The binder covered a mostly helical face of the flagellar protein FliJ, where a strip of aliphatic and aromatic side chains ran between charged residues, chiefly arginines.

Target sequence: MNYIERIYSELVDLKGTVNILQIEMKEINSKFEDILIKIRETEFNVSQSVEMYKRLQEFLQERRLLRAQIEEMEVQYEILGGDEQLKKYEKALDFKEVKKDREFKKDKKYYRDKKYYNNFREDLKEKAIDLYHIV

Starting binder, a 71-residue minibinder: MLSKKIEELEDLVYRVDKGQYKKAKEKIKEGMDPDEALKSAIQNIDPKVLKEIFKLARELLDEIEEDRKNE

Co-folded model of the target and the binder:
């Protein structure tokens, strides 16, 4: 794999990871409404208020962690040149007959995006309990 | 599209949680069991603060439902 193909592959992986995380954010936001409905339906005695606060806090902590992860990945993508740089590599690869590798790289890209996301998310969970409570 | 109010709710809950962890840390330094210190801090949150959090949560739900009517 030549140098241009390597950089292209990493940019595609990074963009794909951001897209996956954005989809998960939409899913988390959808579930959030269910929590809000439960809060509206609950008559608050002290014990129930503490329990609902804990559930709300846990959800908001998860959402905050995901948002931080997305923001970090978006900054990395922009520093590396973003969509503009990705387009430049696509043009260069088309001129050098890289099309026959594209279907193989699409499958490899999907697997790599999923793996990178899973590893990053697990590491972030461990560190962000401290970040959420220290920051 | 969610409103800025979810960020307000997040910020309030974060500040409250951070304050409770600070209180728990002080009790641990005084010799309290860490699990008991955390439980005590959470259970002793000022009810007025909890009411404010839930008021924001209800207002957020109202905004979400109102935004749907305008779509």
């Amino acid at each position: 794999m030549n140098y241009i193909e390597r950089i292209y592959s990493e940019l595609v992986d990074l963009k794909g990871t951001v897209n996956i995380l954005q989809i998960e954010m939409k899913e988390i936001n959808s579930k959030f409404e269910d929590i809000l409905i439960k809060i509206r339906e609950t008559e608050f005695n002290v014990s129930q208020s503490v329990e609902m606060y804990k559930r709300l806090q846990e959800f908001l902590q998860e959402r905050r962690l995901l948002r931080a992860q997305i923001e970090e990945m978006e900054v990395q993508y922009e520093i590396l040149g973003g969509d503009e740089q990705l387009k430049k590599y696509e043009k260069a690869l088309d001129f050098k007959e890289v099309k026959k590798d594209r279907e193989f790289k699409k499958d490899k890209k999907y697997y790599r995006d999923k793996k990178y996301y899973n590893n990053f998310r697990e590491d972030l969970k461990e560190k962000a309990i401290d970040l959420y409570h220290i920051v | 599209m969610l409103s800025k109010k979810i960020e307000e709710l997040e910020d309030l809950v974060y500040r409250v949680d951070k304050g409770q962890y600070k209180k728990a840390k002080e009790k641990i330094k005084e010799g309290m069991d860490p699990d008991e210190a955390l439980k005590s801090a959470i259970q002793n949150i000022d009810p007025k603060v909890l009411k404010e959090i839930f008021k924001l949560a209800r207002e957020l739900l109202d905004e979400i439902e109102e935004d749907r009517k305008n779509e």

The binder met this surface mainly through its first and third helices, and all replacements were made in the binder. Every structure and outcome here came from computational prediction, with no assay behind it.

The first step combined p.Ile6Gln, p.Tyr14Phe and p.Arg68Phe, and was predicted to bind better than the starting design. Binder Tyr14 had rested against target Arg64; Phe14, lacking the hydroxyl, also reached Leu60 and Gln61. That wider contact may have outweighed looser packing at binder position 6 and the lost salt bridge to target Glu33. This variant became the current lead.

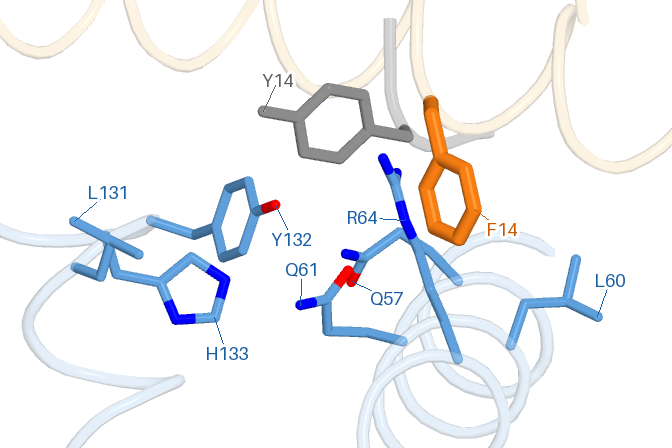
The p.Tyr14Phe site near target Leu60, Gln61 and Arg64, with the old side chain gray, the new one orange and target residues blue. Throughout, dashed lines are the polar contacts of just the one model drawn; the discussion ignores those that don't recur across predictions.

Under p.Val13Ser, p.Ile45Leu, p.Leu50Phe and p.Leu60Phe, predicted affinity fell sharply. No reliable placement emerged, so the cause stayed unclear. All the original side chains had made nonpolar contacts, including binder Ile45 and Leu50 with target Tyr53.

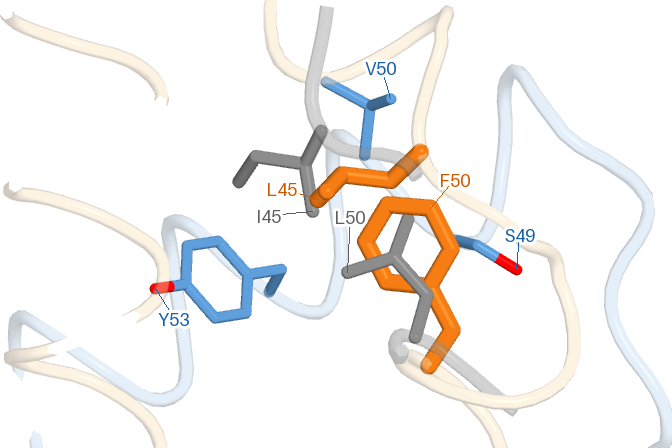
The p.Leu50Phe and p.Ile45Leu sites beside target Ser49, Val50 and Tyr53.

The variant with p.Phe14Leu, p.Leu38Ile, p.Ile64Pro and p.Glu65Asp was expected to bind more weakly than the current lead. Binder Leu14 retained only target Arg64, while the shorter Asp65 lost the salt bridge to target Arg40 and sat near the like-charged Glu33. Proline may also have strained the third helix.

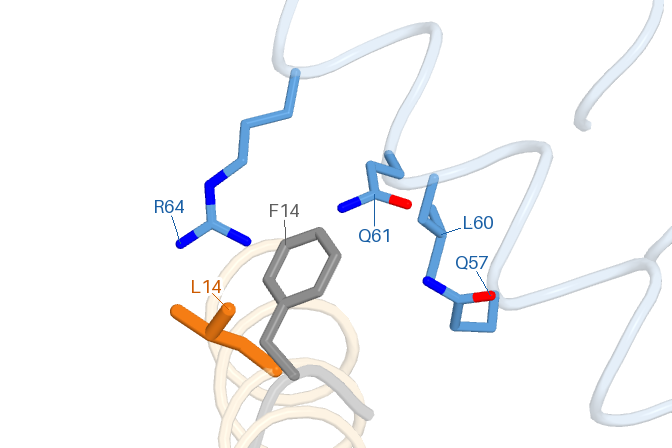
The p.Phe14Leu site with target Gln57, Leu60, Gln61 and Arg64.

In the model, p.Leu50Tyr, p.Ala57Val, p.Leu61Glu and p.Glu65Tyr made binding much weaker. The complex was too uncertain to interpret, though a charge now replaced the binder leucine that had lain against target Leu36 and Ile37, plausibly a poor match.

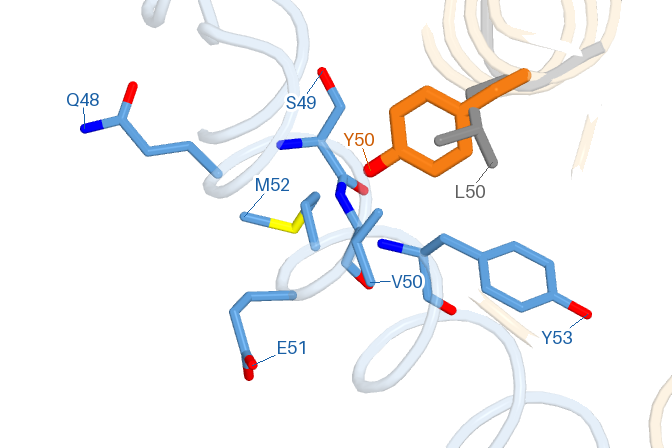
The p.Leu50Tyr variant, overlaid on the earlier pose, near target Ser49, Val50 and Tyr53.

Versus the current lead, p.Leu9Phe, p.Lys25Arg, p.Leu60Val and p.Phe68Arg together were predicted to bind better. Binder Leu9 had only grazed target Phe32 and Leu56, whereas Phe9 settled against both, plus Leu36 and Leu60. The smaller binder Val60 kept its contacts with target Phe32 and Leu36, perhaps leaving room for the ring. Binder Arg68 restored the salt bridge to target Glu33, and Arg25 made no lasting contact. No replacement could be credited alone, and all were carried forward in the current lead.

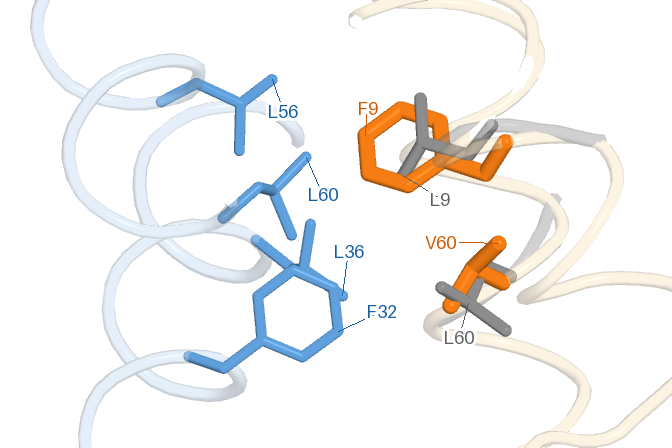
The p.Leu9Phe and p.Leu60Val sites among target Phe32, Leu36, Leu56 and Leu60.

With p.Gln6Thr, p.Val16Pro, p.Asp17Gly and p.Arg68Ile, computed affinity dropped steeply. Binder Gln6 had hydrogen-bonded to target Arg63, and Asp17 to Tyr53 and Gln57. Those bonds and the Glu33 salt bridge disappeared, despite new hydrogen bonds nearby. Adjacent proline and glycine probably also destabilized the first helix.

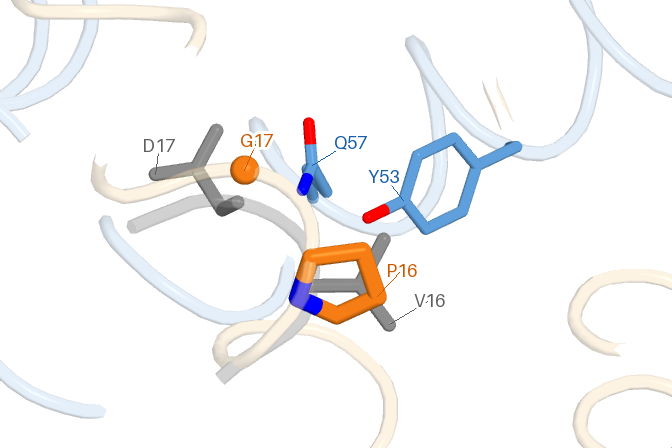
The p.Asp17Gly and p.Val16Pro sites beside target Tyr53 and Gln57.

The p.Glu10Tyr, p.Val16Ile, p.Phe54Tyr and p.Leu61Val variant was expected to show far weaker binding. Its position on the target was unresolved, but removing binder Glu10 sacrificed the charge that had paired with target Arg63 and Arg67.

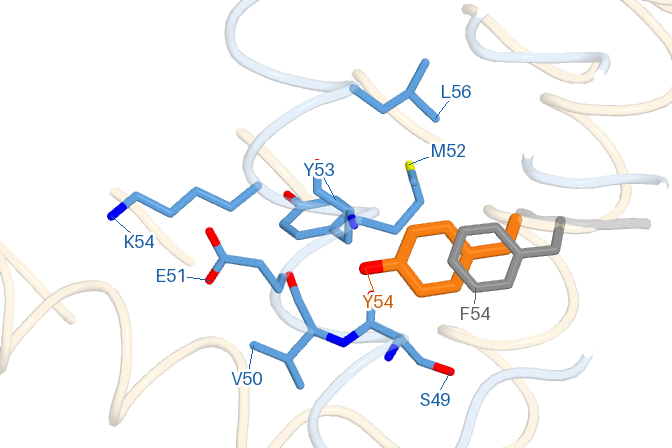
The p.Phe54Tyr variant, overlaid on the earlier pose, near target Ser49, Met52 and Tyr53.

By prediction, p.Phe9Met, p.Glu10Asp, p.Ile45Ala and p.Arg58Ser weakened binding greatly. Binder Met9 lost target Leu36 and Leu56, and Ala45 fell away from Tyr53. Binder Asp10 kept its charge but formed neither arginine salt bridge, suggesting that glutamate's reach mattered.

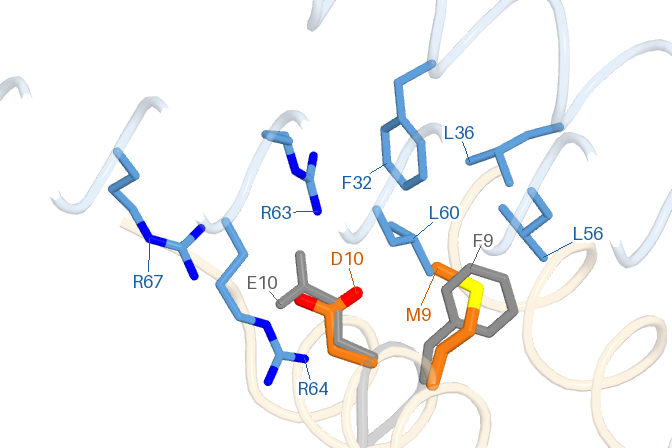
The p.Phe9Met and p.Glu10Asp sites, with the old binder overlaid on the new pose, near target Phe32, Leu60, Arg63 and Arg67.

Against the current lead, p.Leu2Asp, p.Phe9Leu and p.Asp17Ser were modelled as binding worse. Binder Asp2 gained a salt bridge to target Arg67, but Leu9 held only Phe32 and Ser17 lost the hydrogen bond to Gln57. The added charge pair apparently could not cover those losses.

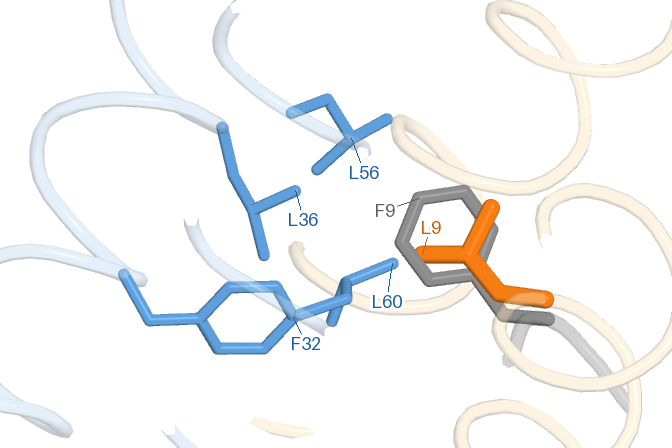
The p.Phe9Leu site with target Phe32, Leu36, Leu56 and Leu60.

Under p.Phe14Tyr, p.Phe54Arg and p.Arg58Glu, predicted affinity went down heavily. Binder Phe54 had nestled among target Ile39, Phe44, Ser49 and Met52. Arg54 hydrogen-bonded to the target backbone but kept only Ile39 of that group, probably a poor exchange in a largely nonpolar pocket. Binder Tyr14 gave up target Leu60 and Gln61, and Glu58 merely brushed Arg40.

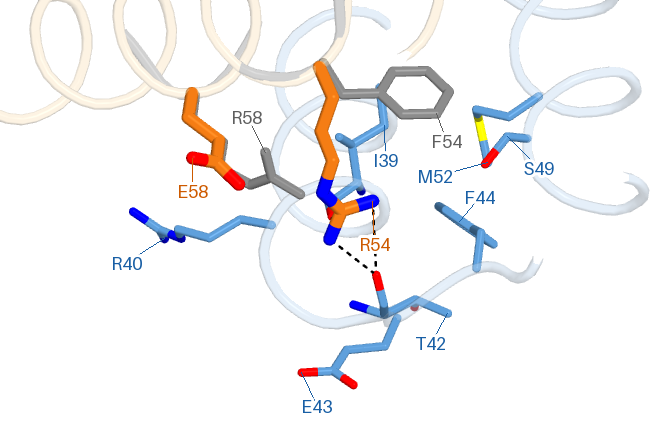
The p.Phe54Arg and p.Arg58Glu sites near target Ile39, Arg40, Phe44 and Met52.

The variant carrying p.Leu2Tyr, p.Asp17Lys, p.Leu50Glu and p.Leu61Phe was expected to bind much more weakly. Without a dependable pose, no contact could be blamed, although charging binder position 50 may have been costly beside target Val50 and Tyr53.

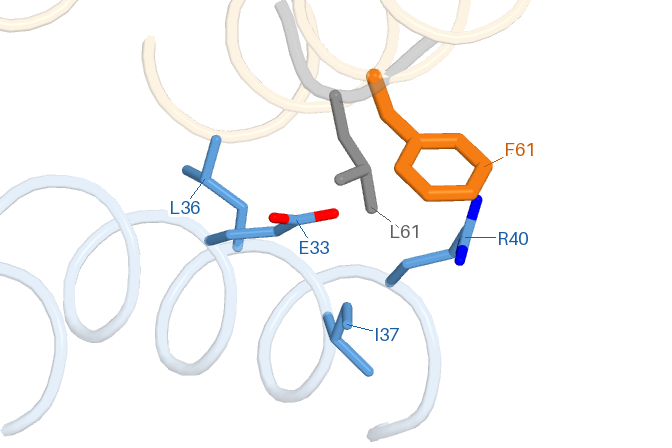
The p.Leu61Phe variant, overlaid on the earlier pose, near target Leu36, Ile37 and Arg40.

In the calculation, p.Ile53Val, p.Val60Ser and p.Asp62Gly made binding far weaker. Binder Val53 scarcely reached target Tyr53, and Ser60 lost Phe32 and Leu36. Valine had sufficed at binder position 60, so serine was probably too small or too polar. Glycine may also have loosened the helix.

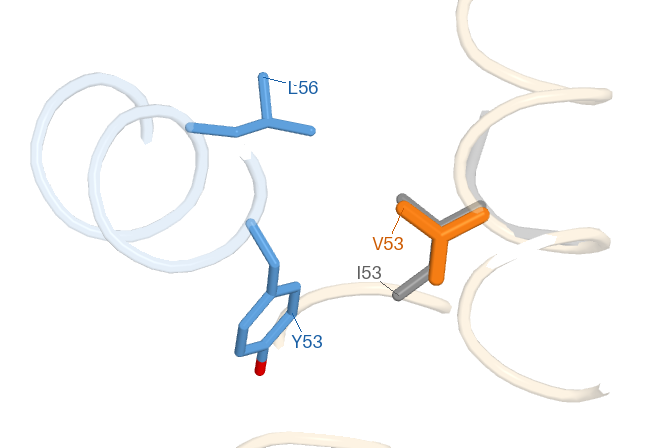
The p.Ile53Val site beside target Tyr53 and Leu56.

Compared with the current lead, p.Leu2Val, p.Leu50Ala and p.Arg68Phe were predicted to bind far worse. No trustworthy arrangement was found. Binder Phe68 had been tolerated in the first step, which cast some suspicion on the shortening of Leu50, previously against target Ser49, Val50 and Tyr53.

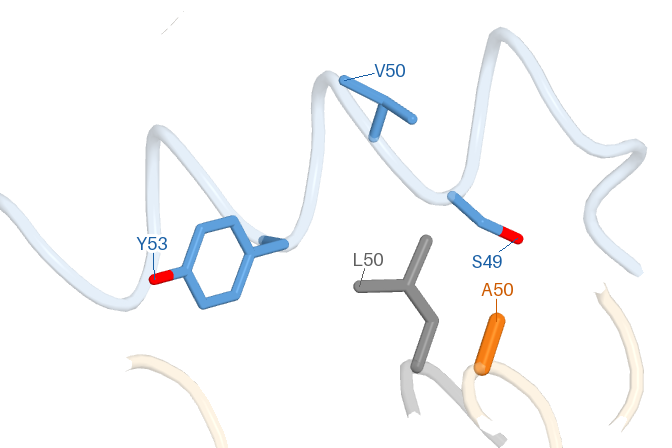
The p.Leu50Ala variant, overlaid on the earlier pose, with target Ser49, Val50 and Tyr53.

With p.Leu2Phe, p.Phe9Leu and p.Phe14Trp, modelled affinity declined. Binder Phe2 added target Arg63 and Trp14 found Tyr132, but Trp14 left Leu60 and Gln61, and Leu9 again held only Phe32. Peripheral gains seemed not to replace central packing.

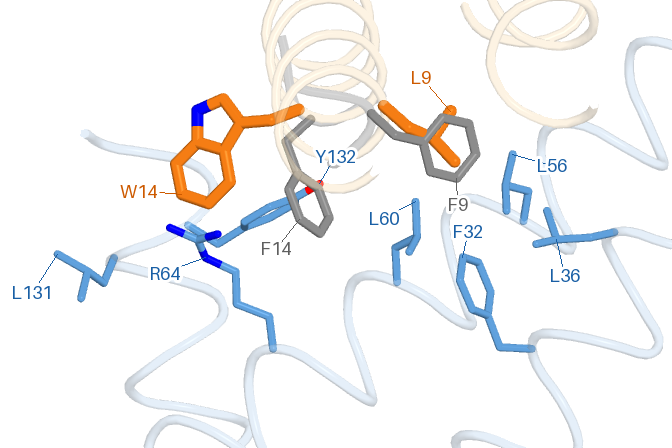
The p.Phe9Leu and p.Phe14Trp sites with target Phe32, Leu60, Arg64 and Tyr132.

The p.Gln6Ser, p.Phe9Met, p.Leu50Phe and p.Phe54Tyr variant was expected to show weaker binding. Binder Phe50 and Tyr54 kept their predecessors' contacts, and Tyr54 added hydrogen bonds to the target backbone, so both rings could be accommodated. Likelier costs were binder Ser6 losing the bond to target Arg63 and Met9 losing Leu36 and Leu56.

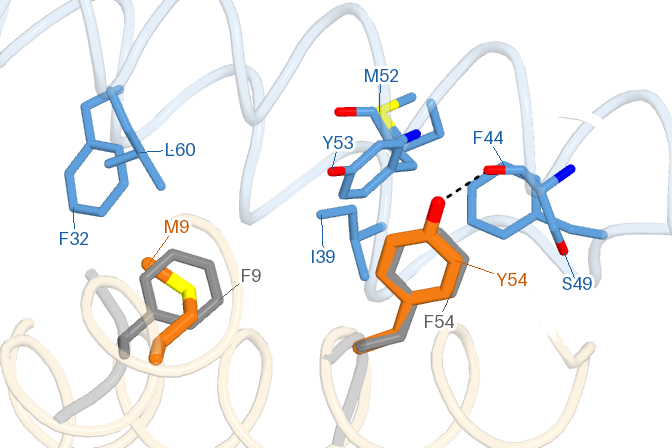
The p.Phe54Tyr and p.Phe9Met sites near target Phe32, Phe44, Met52 and Leu60.

As computed, p.Leu2Arg, p.Phe14Asn, p.Leu50Lys and p.Glu65Thr weakened binding severely. The model could not place this binder with any certainty, leaving the cause open. Polar or charged groups had replaced nonpolar ones at binder positions 2, 14 and 50, and target Arg40 had lost its glutamate partner.

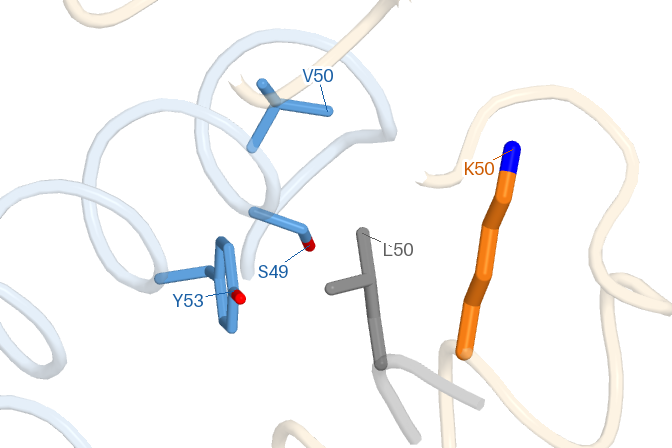
The p.Leu50Lys variant, overlaid on the earlier pose, beside target Ser49, Val50 and Tyr53.

The best design overall came from the fifth step and differed from the start by p.Ile6Gln, p.Leu9Phe, p.Tyr14Phe, p.Lys25Arg and p.Leu60Val. It was predicted to bind far better than the starting design, with a confidently modelled interface.

Final binder: MLSKKQEEFEDLVFRVDKGQYKKAREKIKEGMDPDEALKSAIQNIDPKVLKEIFKLAREVLDEIEEDRKNE

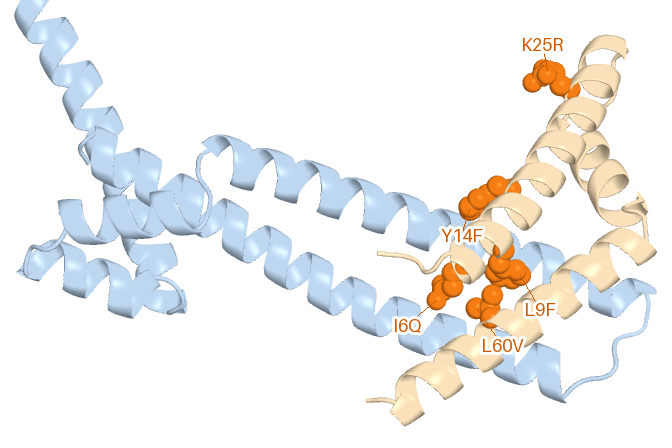
The whole final complex, target pale blue and binder pale orange, with side chains that differ from the start as orange spheres.

The predictions favored a well-filled nonpolar core, although grouped replacements left each individual preference an inference. On the binder, that meant Phe9 with Val60 over the target patch around Phe32 and Leu36, Phe14 against target Leu60 and Gln61, and an aromatic ring at position 54 by target Phe44 and Met52. It also meant aliphatic side chains at binder positions 45, 50 and 53 around target Tyr53, and Leu61 against target Leu36 and Ile37.

At the rim, the models favored polar groups long enough to reach their partners: binder Glu10 for target Arg63 and Arg67, Glu65 for Arg40, and Gln6 and Asp17 for hydrogen bonds to Arg63 and Gln57. Binder Arg68 suited target Glu33 but appeared less essential. The changes to avoid, on these predictions, were shrinking Phe9, shortening the glutamates, putting charged or very small residues in the core, and introducing proline or glycine into the helices.